# Mutating a nanobody against a bacterial DUF3303 protein

An aspartate, flanked by other acidic residues, sits where a helix gives way to a strand in the target, a bacterial DUF3303 domain-containing protein.

Target: MLFVVLCNAKGGTSKERTERRMTWKAPEGTKLIGEYWLTNEYPNVVQIIEADNVQLMLNAISDWDDFFDISIYPAITAEEGMKNIQEMMK

Starting nanobody: QVQLQESGGGLVQPGGSLRLSCAASGSTSSISGSGWYRQVPGKERELVATIRFLGRTYFADSARGRFTISRGNAKNTVYLQMNNLKPEDTAVYYCWSSILLLRRRSTWGQGTQVTVSS

The two are predicted to dock like this:
Amino acid sequence: MLFVVLCNAKGGTSKERTERRMTWKAPEGTKLIGEYWLTNEYPNVVQIIEADNVQLMLNAISDWDDFFDISIYPAITAEEGMKNIQEMMK
Amino acid sequence: QVQLQESGGGLVQPGGSLRLSCAASGSTSSISGSGWYRQVPGKERELVATIRFLGRTYFADSARGRFTISRGNAKNTVYLQMNNLKPEDTAVYYCWSSILLLRRRSTWGQGTQVTVSS
């Protein structure tokens, strides 16, 4: 399953967030597909994560709740969406 | 809904100790992580310590080695034990908790004053 993750920093933690990120690895059962550090204030980080289920996603992001308010959106790729539309039209 | 109430703040001499408590009420079964931030007037909040729902802890450099964080059974109370306190530890201490949902938000307490007089 694919998820879009939006991270809004709580403030005053820029050094600490960066230090933790440099040693962080995505937990077992998850795969970091992409990560983007935004140049505006909110959201600060966008991640694209593949995970086997929602519970793994909830567990994976819990390591960052101290630095960020986090929103998780289940997602599909545009390619996948186009295939689904084509199958429905058959 | 979760509500948080801090207690245990006060005035202490340098080198002394305090134990802060954060009591949670309401829908506490959904709490996933908890911790403490502190704020000096005119500055941004800074992280002090975290305890995550899987039990892993984190401490800011200023707190590491001097502070410990723990929680009671059922995750309704979080404690910050502060030892060897220094004047630079003077701040308002806020507890926070996160909820185990897809759209996570932090709930914050009202704060408790810690004053370390030199």
């Amino acid at each position: 399953m694919l998820f879009v993750v939006l991270c809004n920093a709580k403030g005053g933690t820029s050094k600490e967030r960066t230090e933790r990120r440099m040693t962080w690895k995505a937990p077992e059962g998850t795969k970091l597909i992409g990560e983007y550090w935004l140049t505006n204030e909110y959201p600060n980080v966008v991640q694209i994560i593949e995970a086997d289920n929602v519970q793994l996603m909830l567990n994976a992001i819990s390591d960052w709740d101290d630095f960020f308010d986090i929103s998780i959106y289940p997602a599909i790729t545009a390619e996948e969406g186009m295939k689904n539309i084509q199958e429905m039209m058959k | 809904q979760v509500q948080l109430q801090e207690s245990g703040g006060g005035l202490v001499q340098p080198g002394g100790s305090l134990r802060l408590s954060c009591a949670a009420s309401g829908s506490t079964s959904s709490i996933s992580g908890s911790g403490w931030y502190r704020q000096v007037p005119g500055k941004e909040r800074e992280l002090v310590a975290t305890i995550r729902f899987l039990g892993r802890t984190y401490f800011a450099d200023s707190a590491r080695g001097r502070f410990t964080i723990s929680r009671g059974n059922a995750k309704n109370t979080v404690y910050l034990q502060m030892n060897n306190l220094k004047p630079e530890d003077t701040a308002v201490y806020y507890c926070w908790s996160s909820i185990l949902l897809l759209r996570r938000r932090s709930t914050w307490g009202q704060g408790t004053q810690v004053t370390v007089s030199s």

All structures and binding effects here come from computation and may be mistaken. Numbering is sequential along each chain, not by antibody convention. Mutations are always in the nanobody, and each mutant is built from and compared with the best design so far.

## S106Y

The starting nanobody has no reliable placement on the target, so its contacts are unknown. What does an aromatic ring in place of this CDR3 serine do?

Result: The mutant comes out behind in the prediction. It also lacks a reliable placement, leaving the cause unclear.

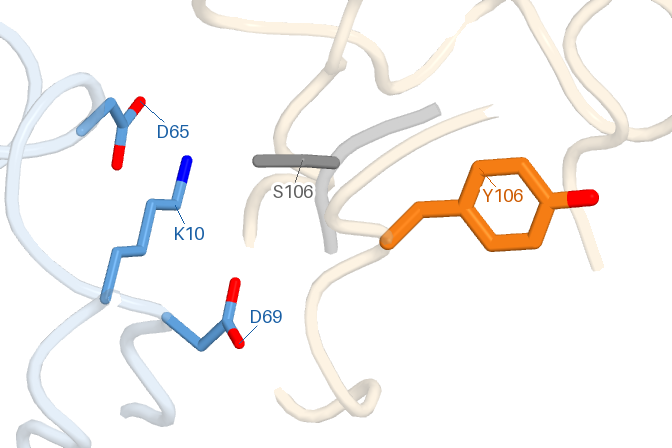
S106->Y near target K10, D65 and D69, with the old side chain gray, the new orange and the target blue. Only one of the repeated predictions is pictured each time, with dashes for its possible hydrogen bonds; only those that persist from model to model count as bonds in the text.

## R56->K, L102->V, S106->D

What if CDR2 swaps one positive residue for another, while CDR3 shortens a leucine and adds an acid?

Result: This is a predicted loss, with no dependable contacts to explain it.

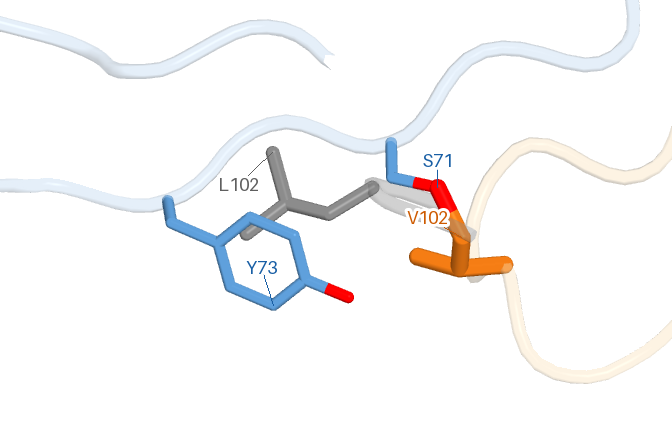
L102->V near target S71 and Y73, with the old binder overlaid on the new pose.

## F53->L, R56->K, S106->T

How do three fairly conservative mutations in CDR2 and CDR3 fare?

Result: The prediction is about level, and the binding position stays uncertain.

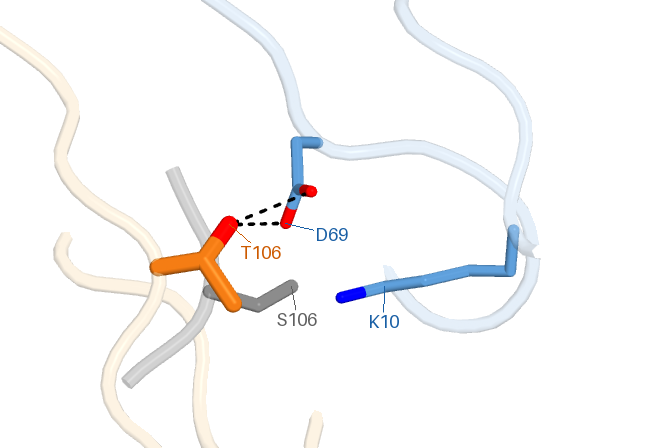
S106->T near target K10 and D69, with the old binder overlaid on the new pose.

## T28->I, F53->L, Y58->H

Does it matter if CDR1 gains an isoleucine and two CDR2 aromatics shrink?

Result: By the model, binding is about as likely as before, although contacts appear. L53 rests on target S62 and hydrogen-bonds through its backbone to D65. H58 lies against target E16 and F67, while I28 finds no lasting partner.

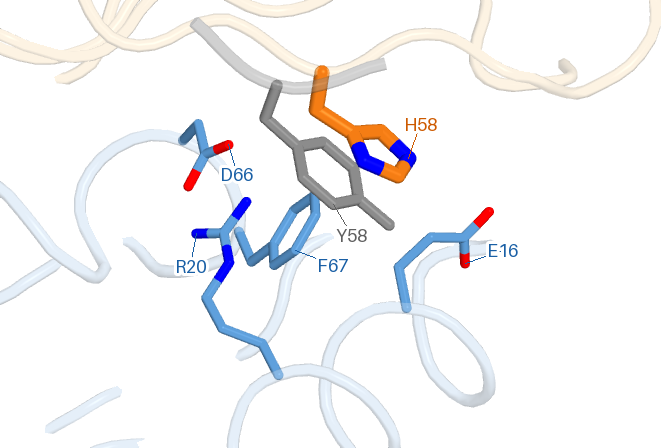
Y58->H near target E16, R20, D66 and F67.

## R52->N, W96->Q, L101->Y

What happens when CDR2 gives up a charge and two hydrophobic CDR3 residues become more polar?

Result: There is no clear predicted change, so the starting design stays. N52 hydrogen-bonds to target D63 and touches D66, but Q96 and Y101 only graze target K10 and L58, respectively.

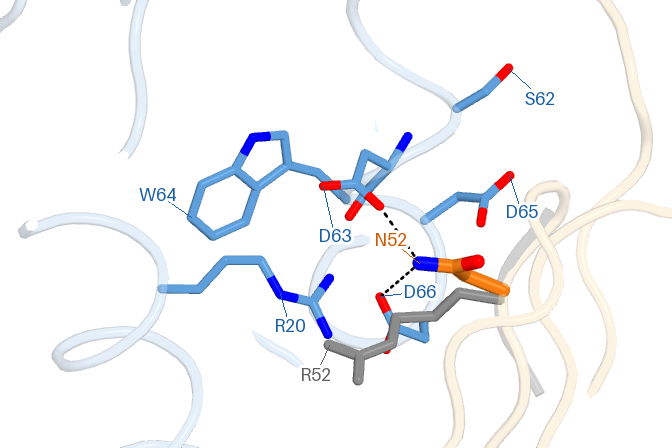
R52->N near target D63, D65 and D66, with the old binder overlaid on the new pose.

## S32->D, Y58->W, R105->T

How does the nanobody take an acid in CDR1, a larger CDR2 ring and one less CDR3 arginine?

Result: It is less likely to bind, by the model, and has no settled position. A more negative binder may suit the acidic helix poorly, though no mutation is isolated.

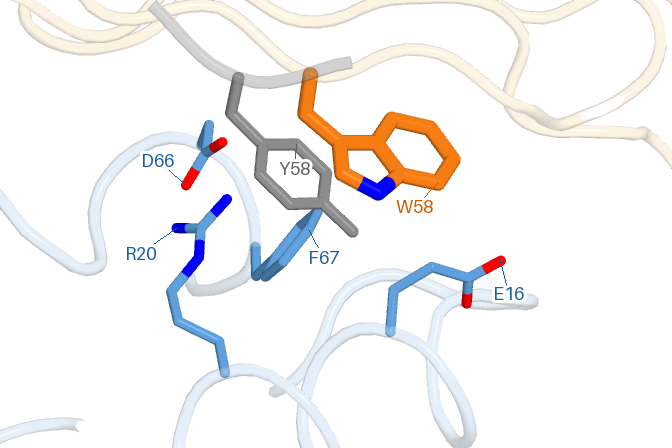
Y58->W near target E16, R20, D66 and F67.

## S32->N, Y58->H, R105->I

What if the same positions, their contacts still unknown, take an amide, a smaller ring and a hydrophobe?

Result: The mutant comes out ahead in the prediction and becomes the best design so far. N32 hydrogen-bonds to target D65, which an amide can do without aspartate's charge repulsion. H58 brushes target R20, D66 and F67, and I105 brushes target D69. The new bond may help, but the mutations share the credit.

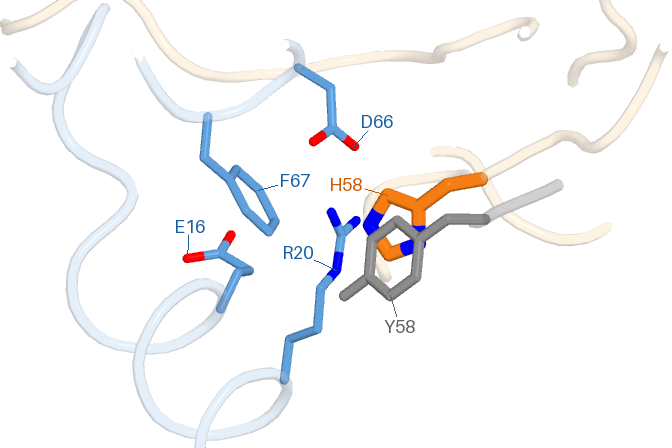
Y58->H near target E16, R20, D66 and F67.

## T50->K, W96->R, R104->M

T50 hydrogen-bonds to target D66, and W96 lies against target K10, D65 and D66. R104 forms a salt bridge with target D65 and pairs backbones with I70. Can the positive charge move from 104 to the other two positions?

Result: The predicted loss is large, and the placement becomes unreliable. Methionine cannot form the salt bridge, and the new charges may fit poorly. Any of these mutations could be responsible.

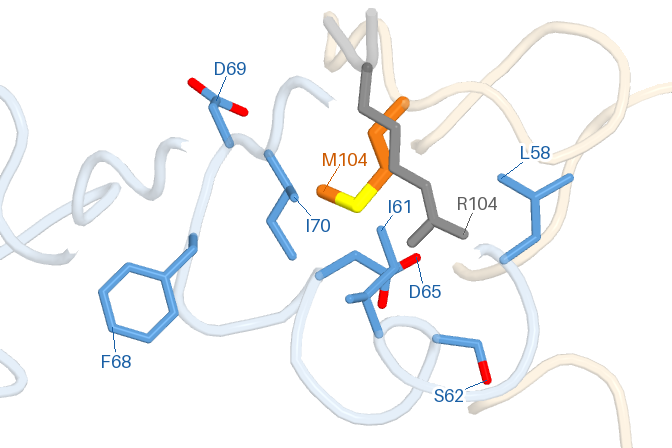
R104->M near target I61, D65 and I70, with the mutant overlaid on the earlier pose.

## L54->G, G55->D, L101->G

L54 and G55 in CDR2 make no lasting contact, and L101 only grazes target L58. What does removing both leucines and adding an acid do?

Result: This is a predicted gain, and all three mutations are carried forward. Contacts at these positions are essentially unchanged and do not explain it; altered loop flexibility is one possibility.

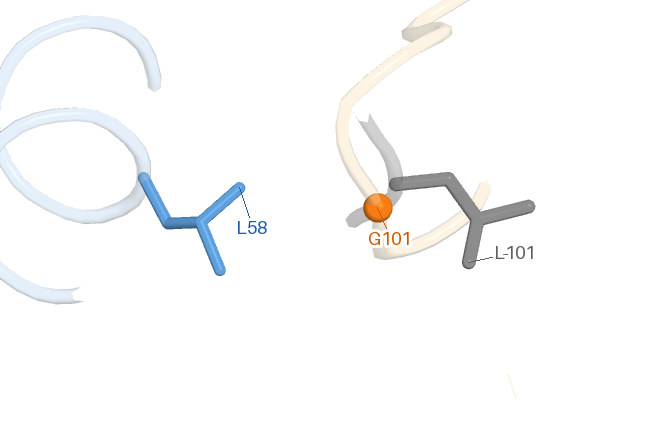
L101->G beside target L58.

## G101->M

G101 lightly touches target L58. What does a long hydrophobic side chain do here?

Result: The mutant falls behind in the prediction. M101 still only skims target L58, and binder R52 loses its packing against target D63. Glycine may allow a more suitable loop shape.

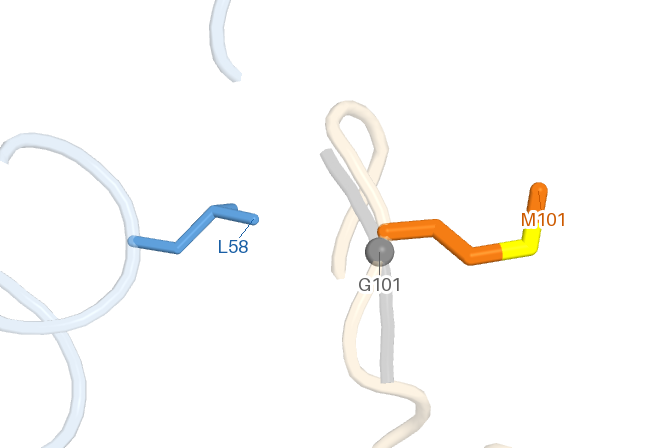
G101->M beside target L58.

## R103->Q, R104->P, S106->G

R103 lies against target S71 and Y73 and hydrogen-bonds to the I72 backbone. R104 holds target D65 and I70, while S106 hydrogen-bonds to target K10 and D69. How does rewriting this CDR3 stretch fare?

Result: Binding is far less likely, by the model, and no dependable placement remains. Proline lacks both arginine's charge and a backbone NH for strand pairing, though the other mutations may also contribute.

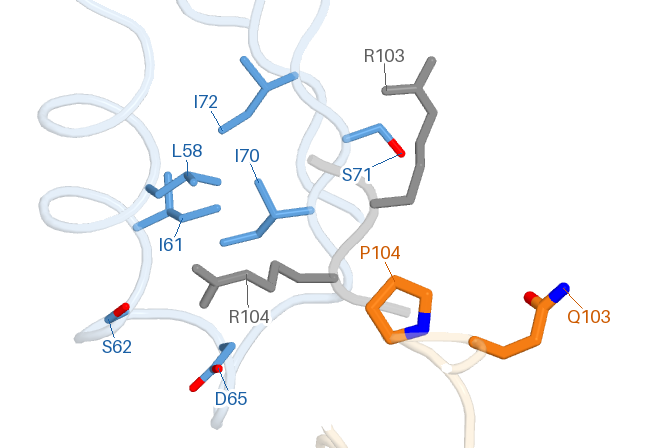
R104->P and R103->Q near target D65, I70 and I72, with the mutant overlaid on the earlier pose.

## S98->A, G101->N, I105->T

S98 hydrogen-bonds to target D65, G101 grazes target L58, and I105 rests on target D69. What follows from these modest swaps?

Result: The model gives a loss. A98 touches target D65 without the hydrogen bond, T105 only brushes target D69 and I70, and N101 still grazes target L58. New contacts from binder E44 to target G11 and G12 apparently do not compensate.

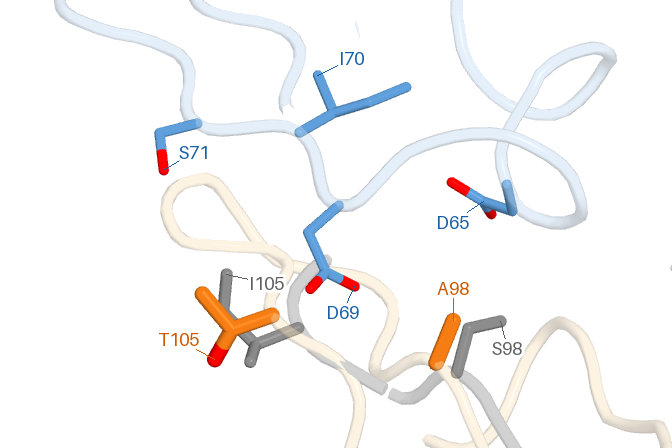
I105->T and S98->A near target D65, D69 and I70.

## G33->A

G33 in CDR1 makes only slight contact with target D65. What does one added methyl group do?

Result: The mutant comes out far ahead in the prediction and is the new best design so far. A33 and N32 now both press against target D65, and binder R52 against target D66. Framework Y37 trades contacts with target K10, T13 and D66 for a hydrogen bond to the G11 backbone. The methyl probably fills a small gap and may steady the loop.

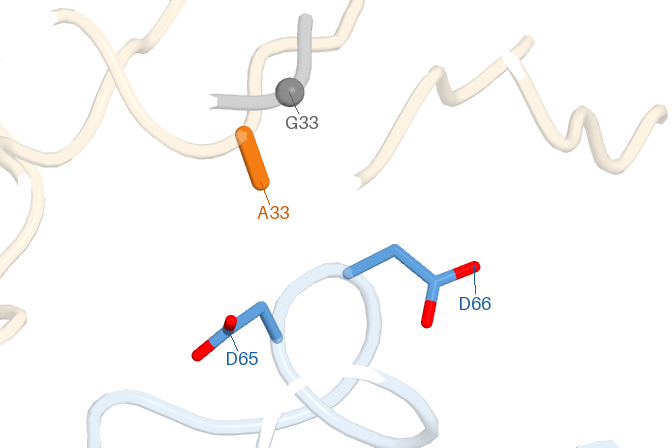
G33->A beside target D65 and D66.

## L102->D, R103->Y, R104->K

L102 pairs backbones with target I72 and packs against it. R103 lies over target S71 and Y73, and R104 bridges to target D65. How do an acid, a ring and a lysine serve instead?

Result: A large predicted loss follows, with no trustworthy placement. Aspartate is a poor partner for isoleucine, and lysine may not reproduce arginine's geometry, but the effects cannot be separated.

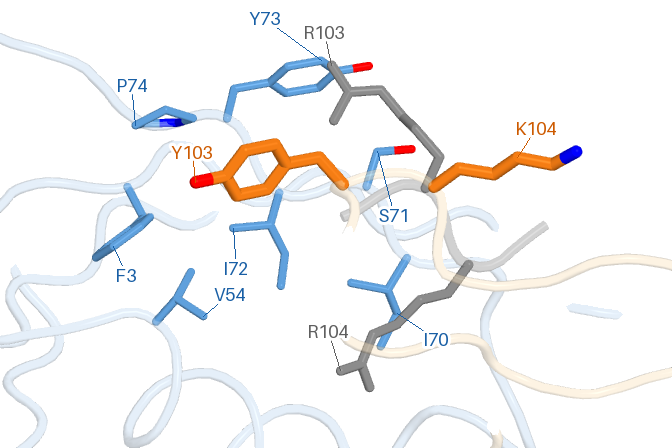
R103->Y and R104->K near target I70, I72 and Y73.

## R103->Y

R103 touches target S71 and Y73 and hydrogen-bonds to the I72 backbone. What does tyrosine do on its own?

Result: This mutant lands far behind in the prediction. Y103 keeps the packing but loses the hydrogen bond, suggesting that arginine's long, charged donor matters more than surface coverage.

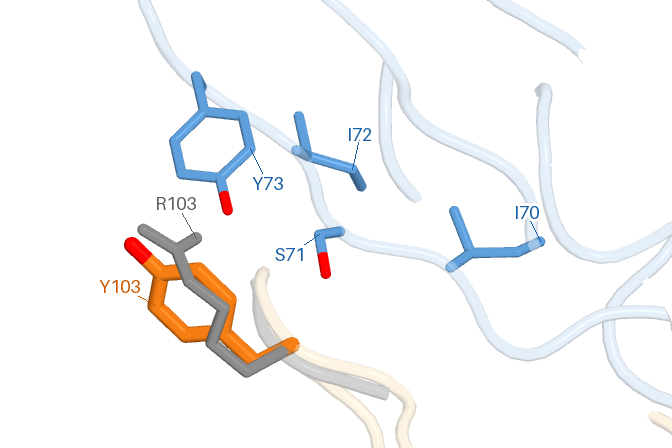
R103->Y near target S71, I72 and Y73.

## R52->H, R56->H, S106->N

R52 forms a salt bridge with target D66, despite sitting near the positive R20. R56 bridges to target D63, and S106 bonds to target K10 and D69. Can histidines and an amide stand in?

Result: By the model, the mutant is much less likely to bind, and its position is uncertain. Short, mostly neutral histidines probably cannot keep the salt bridges, though N106 may share the blame.

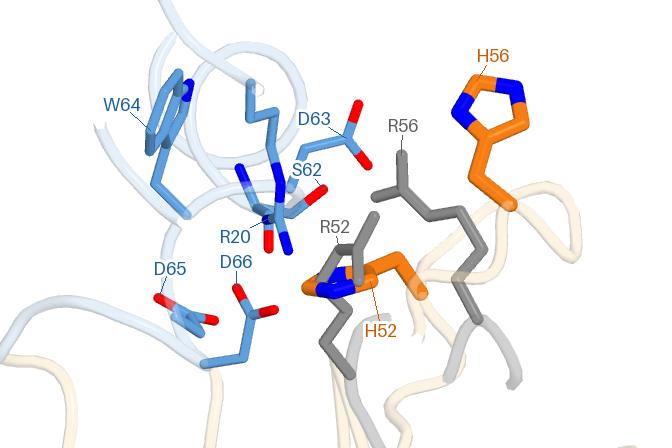
R52->H and R56->H near target R20, D63 and D66.

## S106->T

S106 hydrogen-bonds to target K10 and D69 through its side chain, and to D69 through its backbone. What if it keeps the hydroxyl and gains a methyl?

Result: The predicted loss is large. T106 keeps the side-chain bonds but loses the backbone one. Binder N32 and R56 lose some helix contacts, while binder Y37 and L47 gain packing on target G11 and E16. Branching may shift the fit, a cost perhaps hidden earlier, when the nanobody had no settled position.

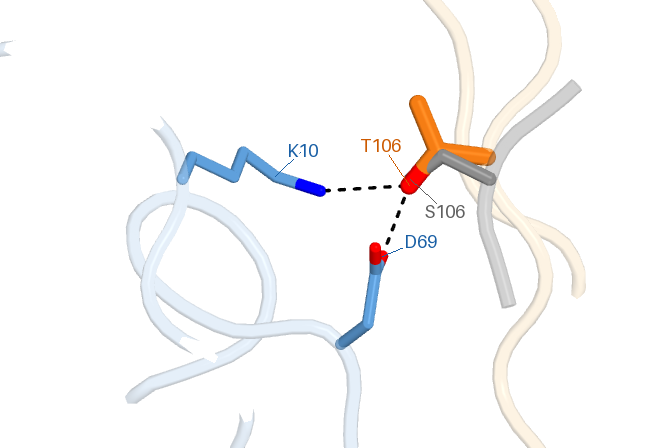
S106->T beside target K10 and D69.

## What the target wants

The best design overall carries S32->N, G33->A, L54->G, G55->D, Y58->H, L101->G and R105->I. It comes out far ahead of the start in the prediction, with a confidently modelled interface.

Final nanobody: QVQLQESGGGLVQPGGSLRLSCAASGSTSSINASGWYRQVPGKERELVATIRFGDRTHFADSARGRFTISRGNAKNTVYLQMNNLKPEDTAVYYCWSSILGLRRISTWGQGTQVTVSS

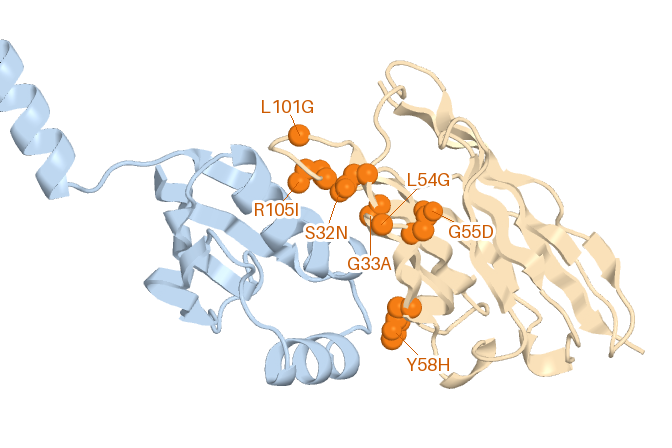
The final complex, with the target pale blue, the binder pale orange and mutated side chains as orange spheres.

Against the acidic helix, the predictions favor arginines at binder positions 56, 104 and 52, meeting target D63, D65 and D66, respectively, although these were only changed in combinations. Target D65 also suits a small alanine at 33 and a neutral donor at 32, while binder T50 and W96 meet target D66.

Along the target strand from D69 to Y73, they favor backbone pairing through binder L102 and R104, arginine at 103 and an unbranched serine at 106. They disfavor tyrosine at 103, larger residues at 106, replacing glycine at 101 with methionine, and combinations that strip away the salt bridges.